The site on this target, an Smr domain-containing protein, posed a mixed chemical problem: a binder had to cover exposed hydrophobic side chains while accommodating the arginines, glutamates and glutamines around them, spread across loops and helices.

The target sequence was: MKAITRELNLELGRPTADEALRRLEAELEAARHMNTPLLKLIHGYGSSGKGGRIRTASRKYLLAQQEKGRIAAVVPGERFTIFDETTRRALQQYPHLRQDRDLERENMGVTFVFMRRF

The starting binder was a 125-residue nanobody: QVQLVESGGGSVQAGGSLRLSCAASGQTSGILLIGWFRQAPGKEREGVAALGFITGKTYYADSVKGRFTVSLDNAKNTVYLQMNSLKPEDTALYYCAAFNRRLSGGSLEDLFDYWGQGTQVTVSA

Structure prediction before any mutation:
């Protein structure tokens, strides 16, 4: 149950975008090997002077991984709403997300990564 | 438990306006969205508009964009649907429904856990 969503704070330690991206790459590798179905990334969006850079780098990398078939879906926090088709499918597959604090909040500082197709 | 009561329906000529109300009571702290749906005779129910309770963000079907506006009065726990420039095609039974944090469903419409009884809107040519 608690192992379904792995939460990753990519801002921890005030890293550069490159350092945060390397952490994300390692965590995606681990998620594939451990069959972790869902990651929630915390990357910010503008409050620290570096917020936009970690978000931008992370989302670009995730989209490339999705194009390669290595992850199934990416839902930005601003699209974490029942009006997004991927979010609706995710809520059906992972009902605990209905209680996630960011549901319907348009939190631009987070991104959801789904490792398995639903 | 959440109770939803619609009001404000009625008859109006094409080009007219109506304002529907959806009053929410009970355990309203768990509501994430209120949506408006409509069903015309012989047709499937369709989503019309919605409002997020946390963000205040609004959503509209393409057929009503620019004509309908959804809003929230927090003090009254009431969501309004302002319907302007009404057309005969808007004639339907209008429902409000709540998407609540604590329950889940299977389909899109099943994601909405609580439904009102509906209020009739009739638009004559």
């Amino acid at each position: 149950m608690k192992a379904i969503t792995r939460e990753l704070n990519l801002e921890l330690g005030r890293p550069t975008a490159d350092e945060a991206l390397r952490r994300l790459e390692a965590e995606l590798e681990a998620a594939r090997h451990m069959n972790t179905p869902l990651l929630k990334l915390i990357h910010g969006y503008g409050s620290s002077g570096k917020g936009g850079r970690i978000r931008t780098a992370s989302r670009k990398y995730l989209l490339a991984q999705q194009e390669k078939g290595r992850i199934a879906a990416v839902v930005p926090g601003e699209r974490f709403t029942i009006f997004d088709e991927t979010t609706r499918r995710a809520l059906q597959q992972y009902p605990h997300l209905r209680q996630d604090r960011d549901l319907e909040r348009e939190n631009m500082g987070v991104t959801f990564v789904f490792m398995r197709r639903f | 438990q959440v109770q939803l009561v619609e009001s404000g329906g009625g008859s109006v000529q094409a080009g007219g306006s109506l304002r529907l109300s959806c009053a929410a009571s009970g355990q309203t702290s768990g509501i994430l969205l209120i949506g408006w749906f409509r069903q015309a005779p012989g047709k499937e129910r369709e989503g019309v508009a919605a409002l997020g309770f946390i963000t205040g963000k609004t959503y509209y079907a393409d057929s009503v964009k620019g004509r309908f506006t959804v809003s929230l009065d927090n003090a009254k726990n009431t969501v309004y649907l302002q319907m302007n420039s009404l057309k005969p095609e808007d004639t339907a039974l209008y429902y409000c429904a709540a998407f609540n944090r604590r329950l889940s469903g299977g389909s899109l419409e099943d994601l909405f856990d609580y439904w009102g009884q509906g209020t009739q809107v009739t638009v004559s040519a």

Numbering runs sequentially along each chain and follows no antibody scheme. All structures and effects on binding were computed, and none was tested experimentally. Each design made one edit to the incumbent, the best binder so far.

## Design 1: Asp113Trp

Asp113, in the binder's CDR3 loop, formed a salt bridge with target Arg98. With Asp113Trp, predicted affinity was far lower than the incumbent's. The variant could not be placed reliably on the target, so poor accommodation of the bulky indole was only a guess at the cause.

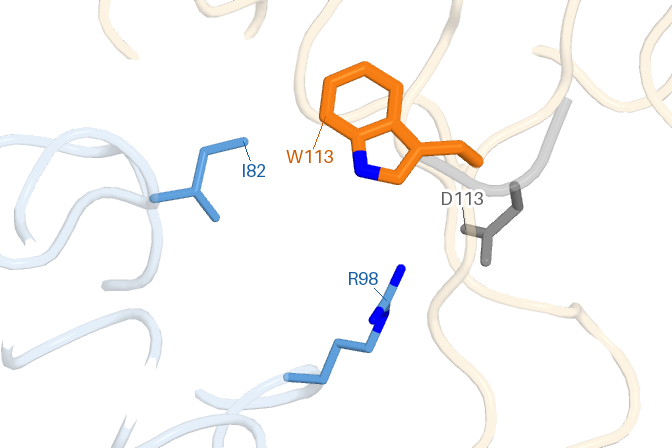
Asp113Trp laid onto the earlier pose, with the old side chain gray, the new one orange, and target Ile82 and Arg98 blue. In every panel, a dashed line is a polar contact in that particular model; the text follows the consensus of the predictions, so the two can differ.

## Design 2: Tyr59Val

Tyr59 in CDR2 rested against target Phe83. Carrying Tyr59Val, the modelled complex appeared about as stable as the incumbent, which stayed. Valine still met Phe83, suggesting that this contact did not require an aromatic ring.

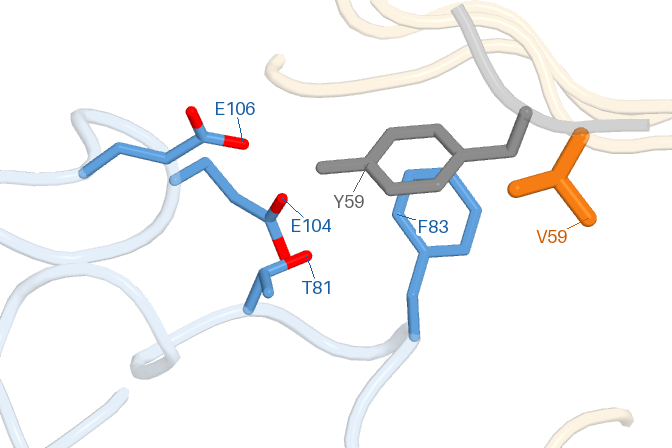
Tyr59Val with target Thr81, Phe83, Glu104 and Glu106.

## Design 3: Asn100Arg

Asn100 in CDR3 made a backbone hydrogen bond to target Arg98. The Asn100Arg binder was predicted to be far looser. No dependable pose emerged, but a long cationic side chain may have disturbed the loop shape behind that bond.

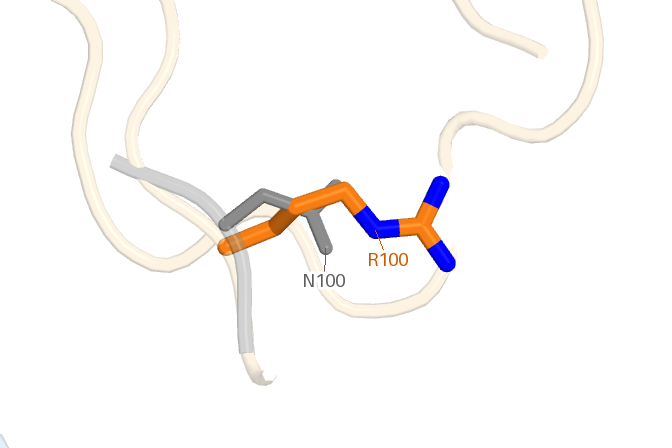
Asn100Arg, with no target residue near enough to draw.

## Design 4: Arg102Asn

Arg102 in CDR3 had no consistent partner on the target. There was reason to expect that Arg102Asn strengthened binding, and this design became the incumbent. Asparagine only grazed target Gln99, so the benefit may have come from shedding a positive charge near an arginine-rich surface.

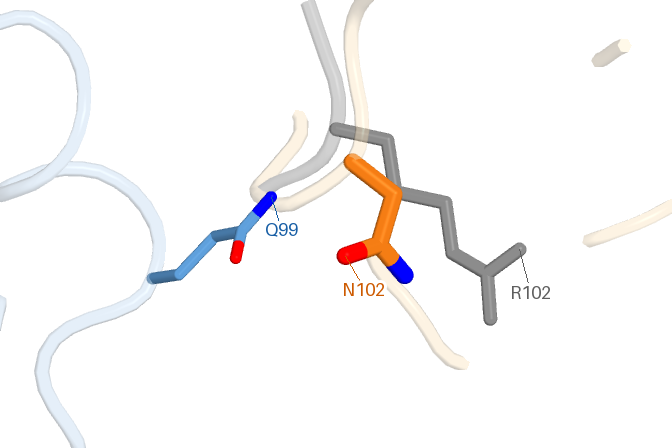
Arg102Asn with target Gln99.

## Design 5: Leu33Val

Leu33 in CDR1 lay against target Ile82, Phe83 and Glu104. The Leu33Val variant's computed affinity was higher, and the edit was kept. Valine retained those partners, while binder Phe99 lost contact with target Glu104. The shorter, branched side chain perhaps fitted more comfortably, though the contacts did not explain the gain.

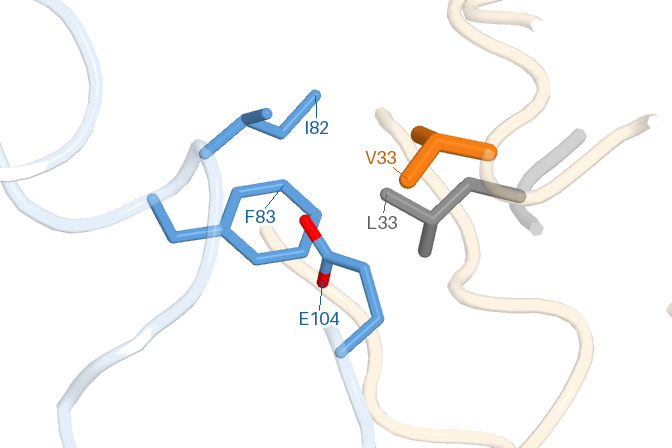
Leu33Val with target Ile82, Phe83 and Glu104.

## Design 6: Leu108Gly

Leu108 in CDR3 had touched target Arg88 at the start but had no stable contact in the incumbent. With Leu108Gly, the modelled complex appeared far more stable, and the edit was carried forward. Glycine merely brushed target Gln92. Removing a hydrophobic side chain that lacked a partner may have let the loop settle better.

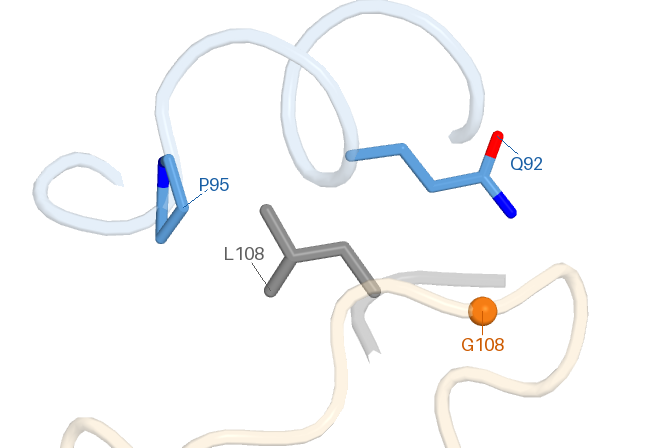
Leu108Gly with target Gln92 and Pro95.

## Design 7: Asp113Ser

Binder Asp113 still paired with target Arg98. The Asp113Ser binder was predicted to be on par with the incumbent and was not adopted. Serine made only faint contact with Arg98. The salt bridge therefore seemed dispensable, pointing to bulk as tryptophan's earlier problem.

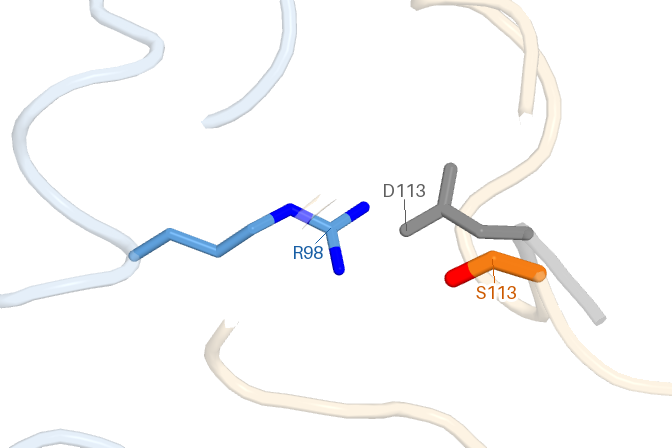
Asp113Ser with target Arg98.

## Design 8: Arg101Leu

The binder's Arg101, in CDR3, lay against target Gln99 and made a backbone hydrogen bond to it. It also hydrogen-bonded to the backbone of target Asp100, despite the nearby like charge of target Arg105. Arg101Leu was expected to weaken binding greatly. Leucine only skimmed target Arg98, probably lacking the reach and polar tip to hold this stretch.

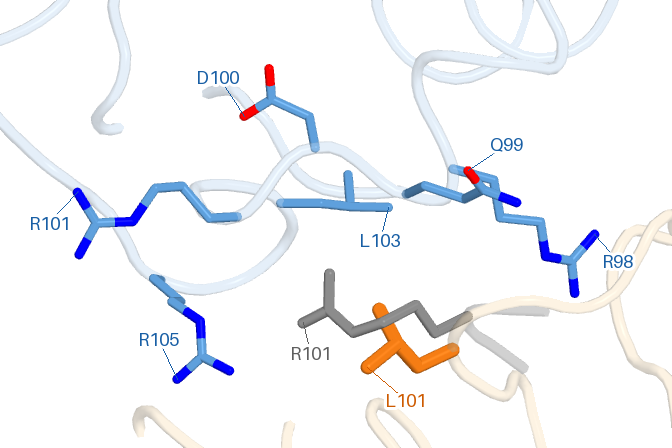
Arg101Leu with target Arg98, Gln99, Asp100 and Arg105 among the residues drawn.

## Design 9: Phe112Tyr

Phe112 in CDR3 pressed against target Ile82. Predicted affinity after Phe112Tyr was about the same, and the incumbent stood. Tyrosine kept that contact, although binder Arg101 lost its backbone hydrogen bond to target Gln99. There was apparently room for a hydroxyl but no net reward.

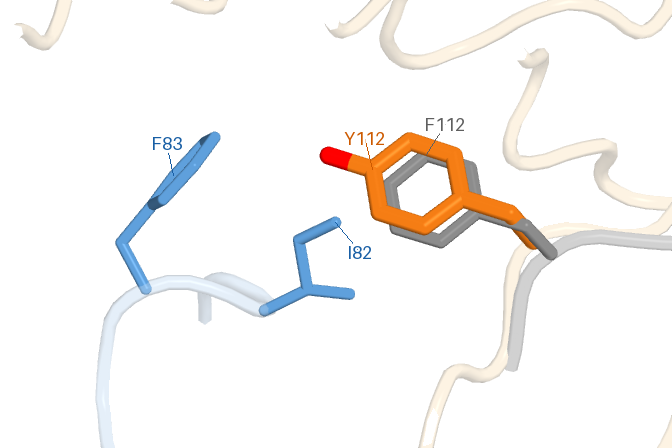
Phe112Tyr with target Ile82 and Phe83.

## Design 10: Gly108Tyr

Binder Gly108 lightly touched target Gln92. Carrying Gly108Tyr, the complex appeared far less stable in the model. Tyrosine found no lasting partner, and binder Glu109 lost its backbone hydrogen bond to Gln92. Like leucine, a bulky, largely hydrophobic group may have unsettled the loop.

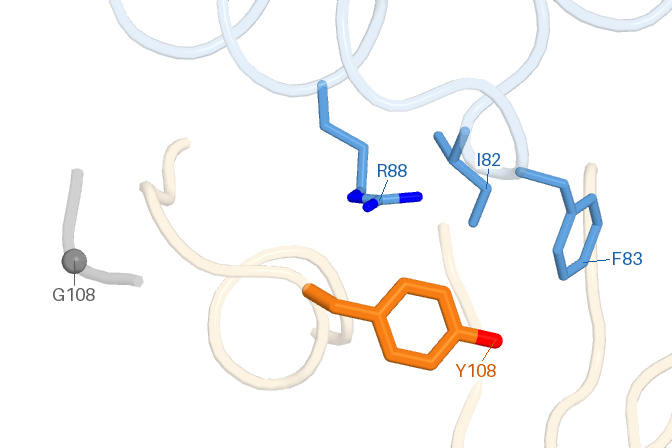
Gly108Tyr, with the old binder laid onto the new pose, and target Ile82, Phe83 and Arg88.

## Design 11: Gly108Arg

Gly108Arg replaced the same glycine at the edge of target Gln92. This binder was computed to be about as tight as the incumbent, so glycine remained. Arginine grazed target Gln92 and Gln93. Size alone thus seemed not to govern this position, perhaps because a flexible, charged side chain can stay comfortably in water.

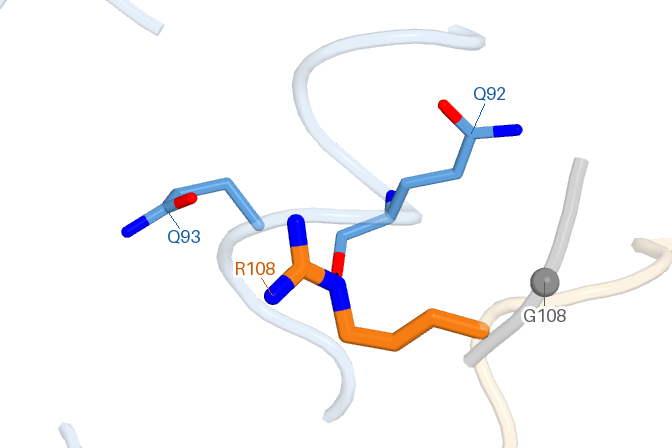
Gly108Arg with target Gln92 and Gln93.

## Design 12: Leu103Pro

The binder's Leu103, in CDR3, made glancing contact with target Pro95 and Arg98. Leu103Pro was expected to make binding neither stronger nor weaker, and was not kept. Proline sat more closely against Arg98, but binder Leu111 lost contact with target Ile82, so the changes may have cancelled.

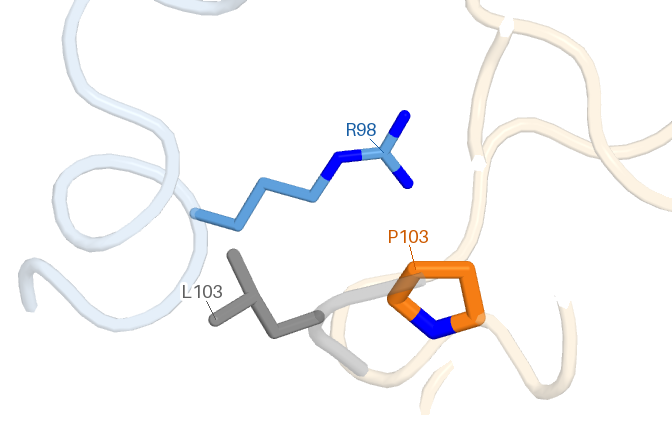
Leu103Pro, with the old binder laid onto the new pose, and target Arg98.

## Design 13: Phe99Tyr

Phe99 in CDR3 nestled among target Ile82, Arg98 and Leu103. The Phe99Tyr variant's predicted affinity was far lower. Tyrosine kept those neighbours, but backbone hydrogen bonds from binder Arg101 to target Gln99 and from binder Glu109 to target Gln92 disappeared. A hydroxyl is costly to bury without a partner, and accommodating it may have shifted CDR3.

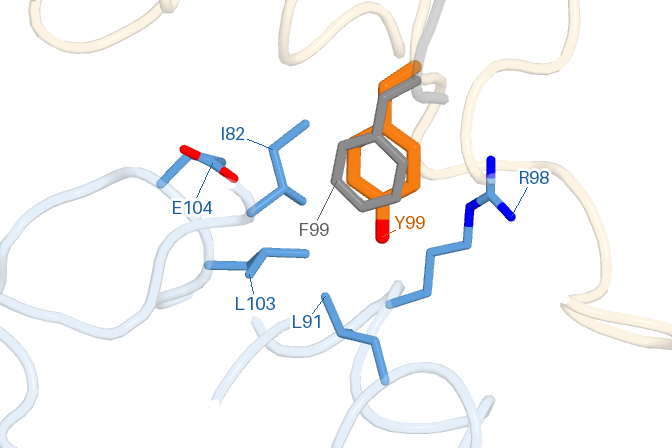
Phe99Tyr with target Ile82, Leu91, Arg98, Leu103 and Glu104.

## Design 14: Phe112Trp

Phe112Trp enlarged the binder ring that rested on target Ile82. The modelled complex appeared as stable as the incumbent, which was retained. Tryptophan also met Ile82, suggesting that this position accepted aromatic rings of varied size.

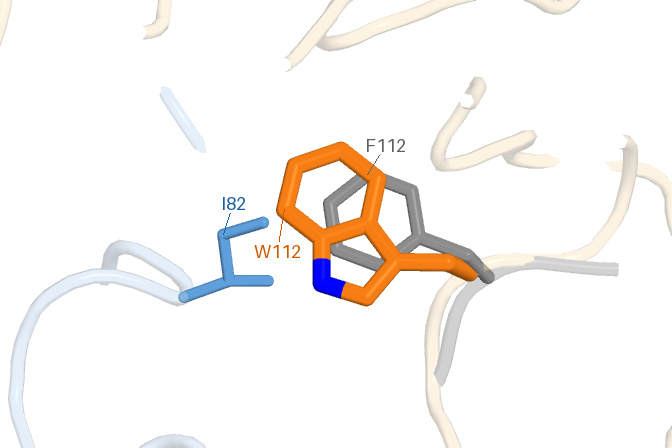
Phe112Trp with target Ile82.

## Design 15: Arg101Trp

Arg101Trp replaced the binder arginine that hydrogen-bonded to target Gln99 and Asp100. The prediction was for a much looser binder. Tryptophan lay against Gln99 but made neither bond. Together with the leucine result, this suggested that packing could not substitute for arginine's polar interactions.

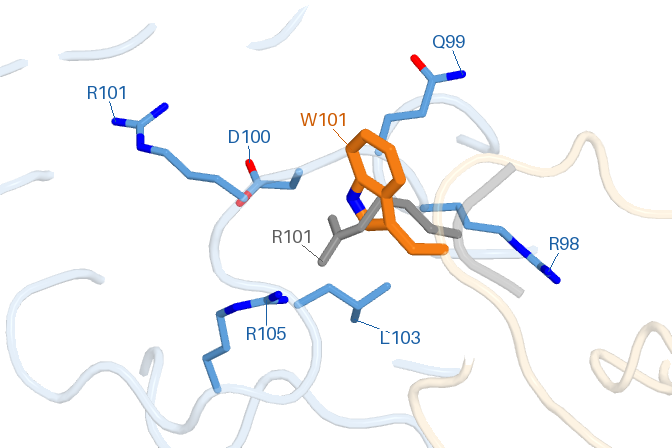
Arg101Trp with target Arg98, Gln99, Asp100 and Arg105 among the residues drawn.

## Design 16: Tyr59Phe

Tyr59Phe removed the hydroxyl from the CDR2 ring touching target Phe83. There was reason to expect little change in binding, and tyrosine stayed. Phenylalanine preserved the contact, and binder Lys57 now reached Phe83 too. As with valine, a nonpolar surface seemed sufficient.

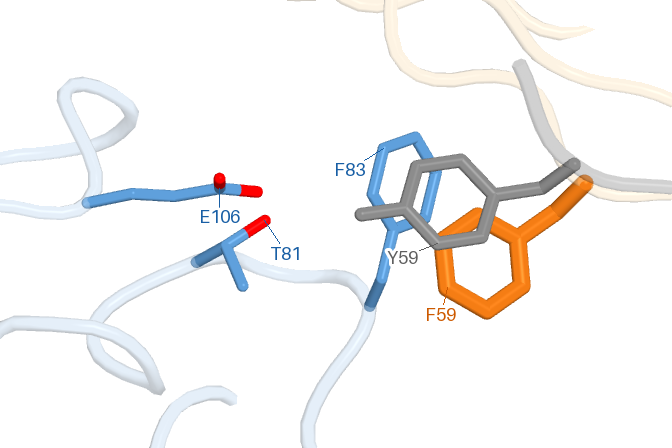
Tyr59Phe with target Thr81, Phe83 and Glu106.

## Design 17: Ile54Arg

Ile54 in CDR2 leaned on target Arg105. With Ile54Arg, predicted affinity was higher, and this design became the incumbent. Arginine lay along target Glu104 and Arg105 and hydrogen-bonded to the backbone of target Leu103. Meanwhile, binder Arg101 lost its bond to target Asp100 and its closeness to Arg105. The new interactions plausibly outweighed both the lost bond and the like charge now beside Arg105.

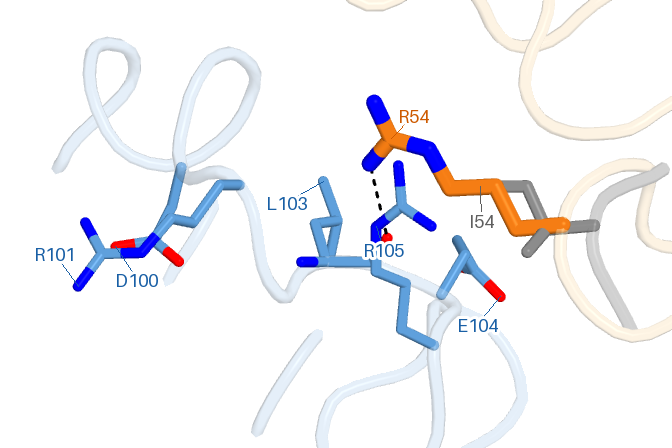
Ile54Arg with target Asp100, Arg101, Leu103, Glu104 and Arg105.

## What the predictions favored

The best design combined Leu33Val, Ile54Arg, Arg102Asn and Leu108Gly. It was predicted to bind far better than the starting nanobody, with a confidently modelled interface.

Its sequence was: QVQLVESGGGSVQAGGSLRLSCAASGQTSGILVIGWFRQAPGKEREGVAALGFRTGKTYYADSVKGRFTVSLDNAKNTVYLQMNSLKPEDTALYYCAAFNRNLSGGSGEDLFDYWGQGTQVTVSA

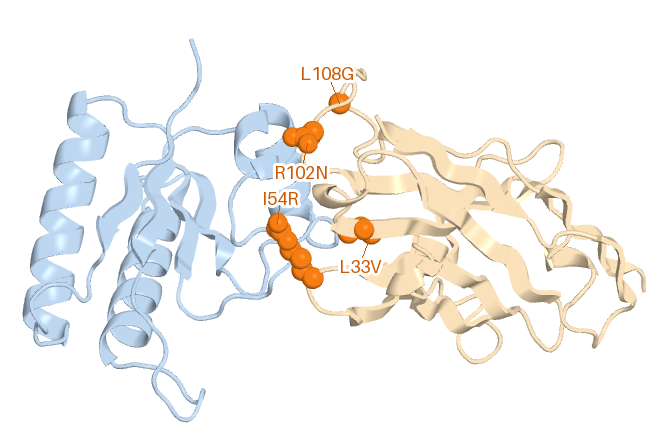
The final complex, with the target pale blue, the binder pale orange, and side chains that differ from the start as orange spheres.

The predictions favored a hydrophobic cover over target Ile82 and Phe83. Within it, binder position 99 preferred phenylalanine to tyrosine, and position 33 preferred valine to leucine. Other parts were more forgiving: position 59 accepted tyrosine, phenylalanine or valine, and position 112 accepted each aromatic tried.

Around that patch, they favored hydrogen bonds. Binder Asn100 and Leu111 made backbone bonds to target Arg98, as binder Glu109 did to target Gln92. Arginine suited binder positions 54 and 101, although Arg101's bond to target Asp100 did not survive into the final model. Asparagine suited position 102, where it ultimately bonded to target Gln99. Binder Lys57 and Asp113 formed salt bridges with target Glu106 and Arg98, respectively; the first was never probed, and the second seemed optional.

At binder position 108, the models favored glycine or arginine over leucine or tyrosine. They also argued against a hydroxyl on the ring at 99, arginine at 100, hydrophobic replacements at 101 and a bulky ring at 113.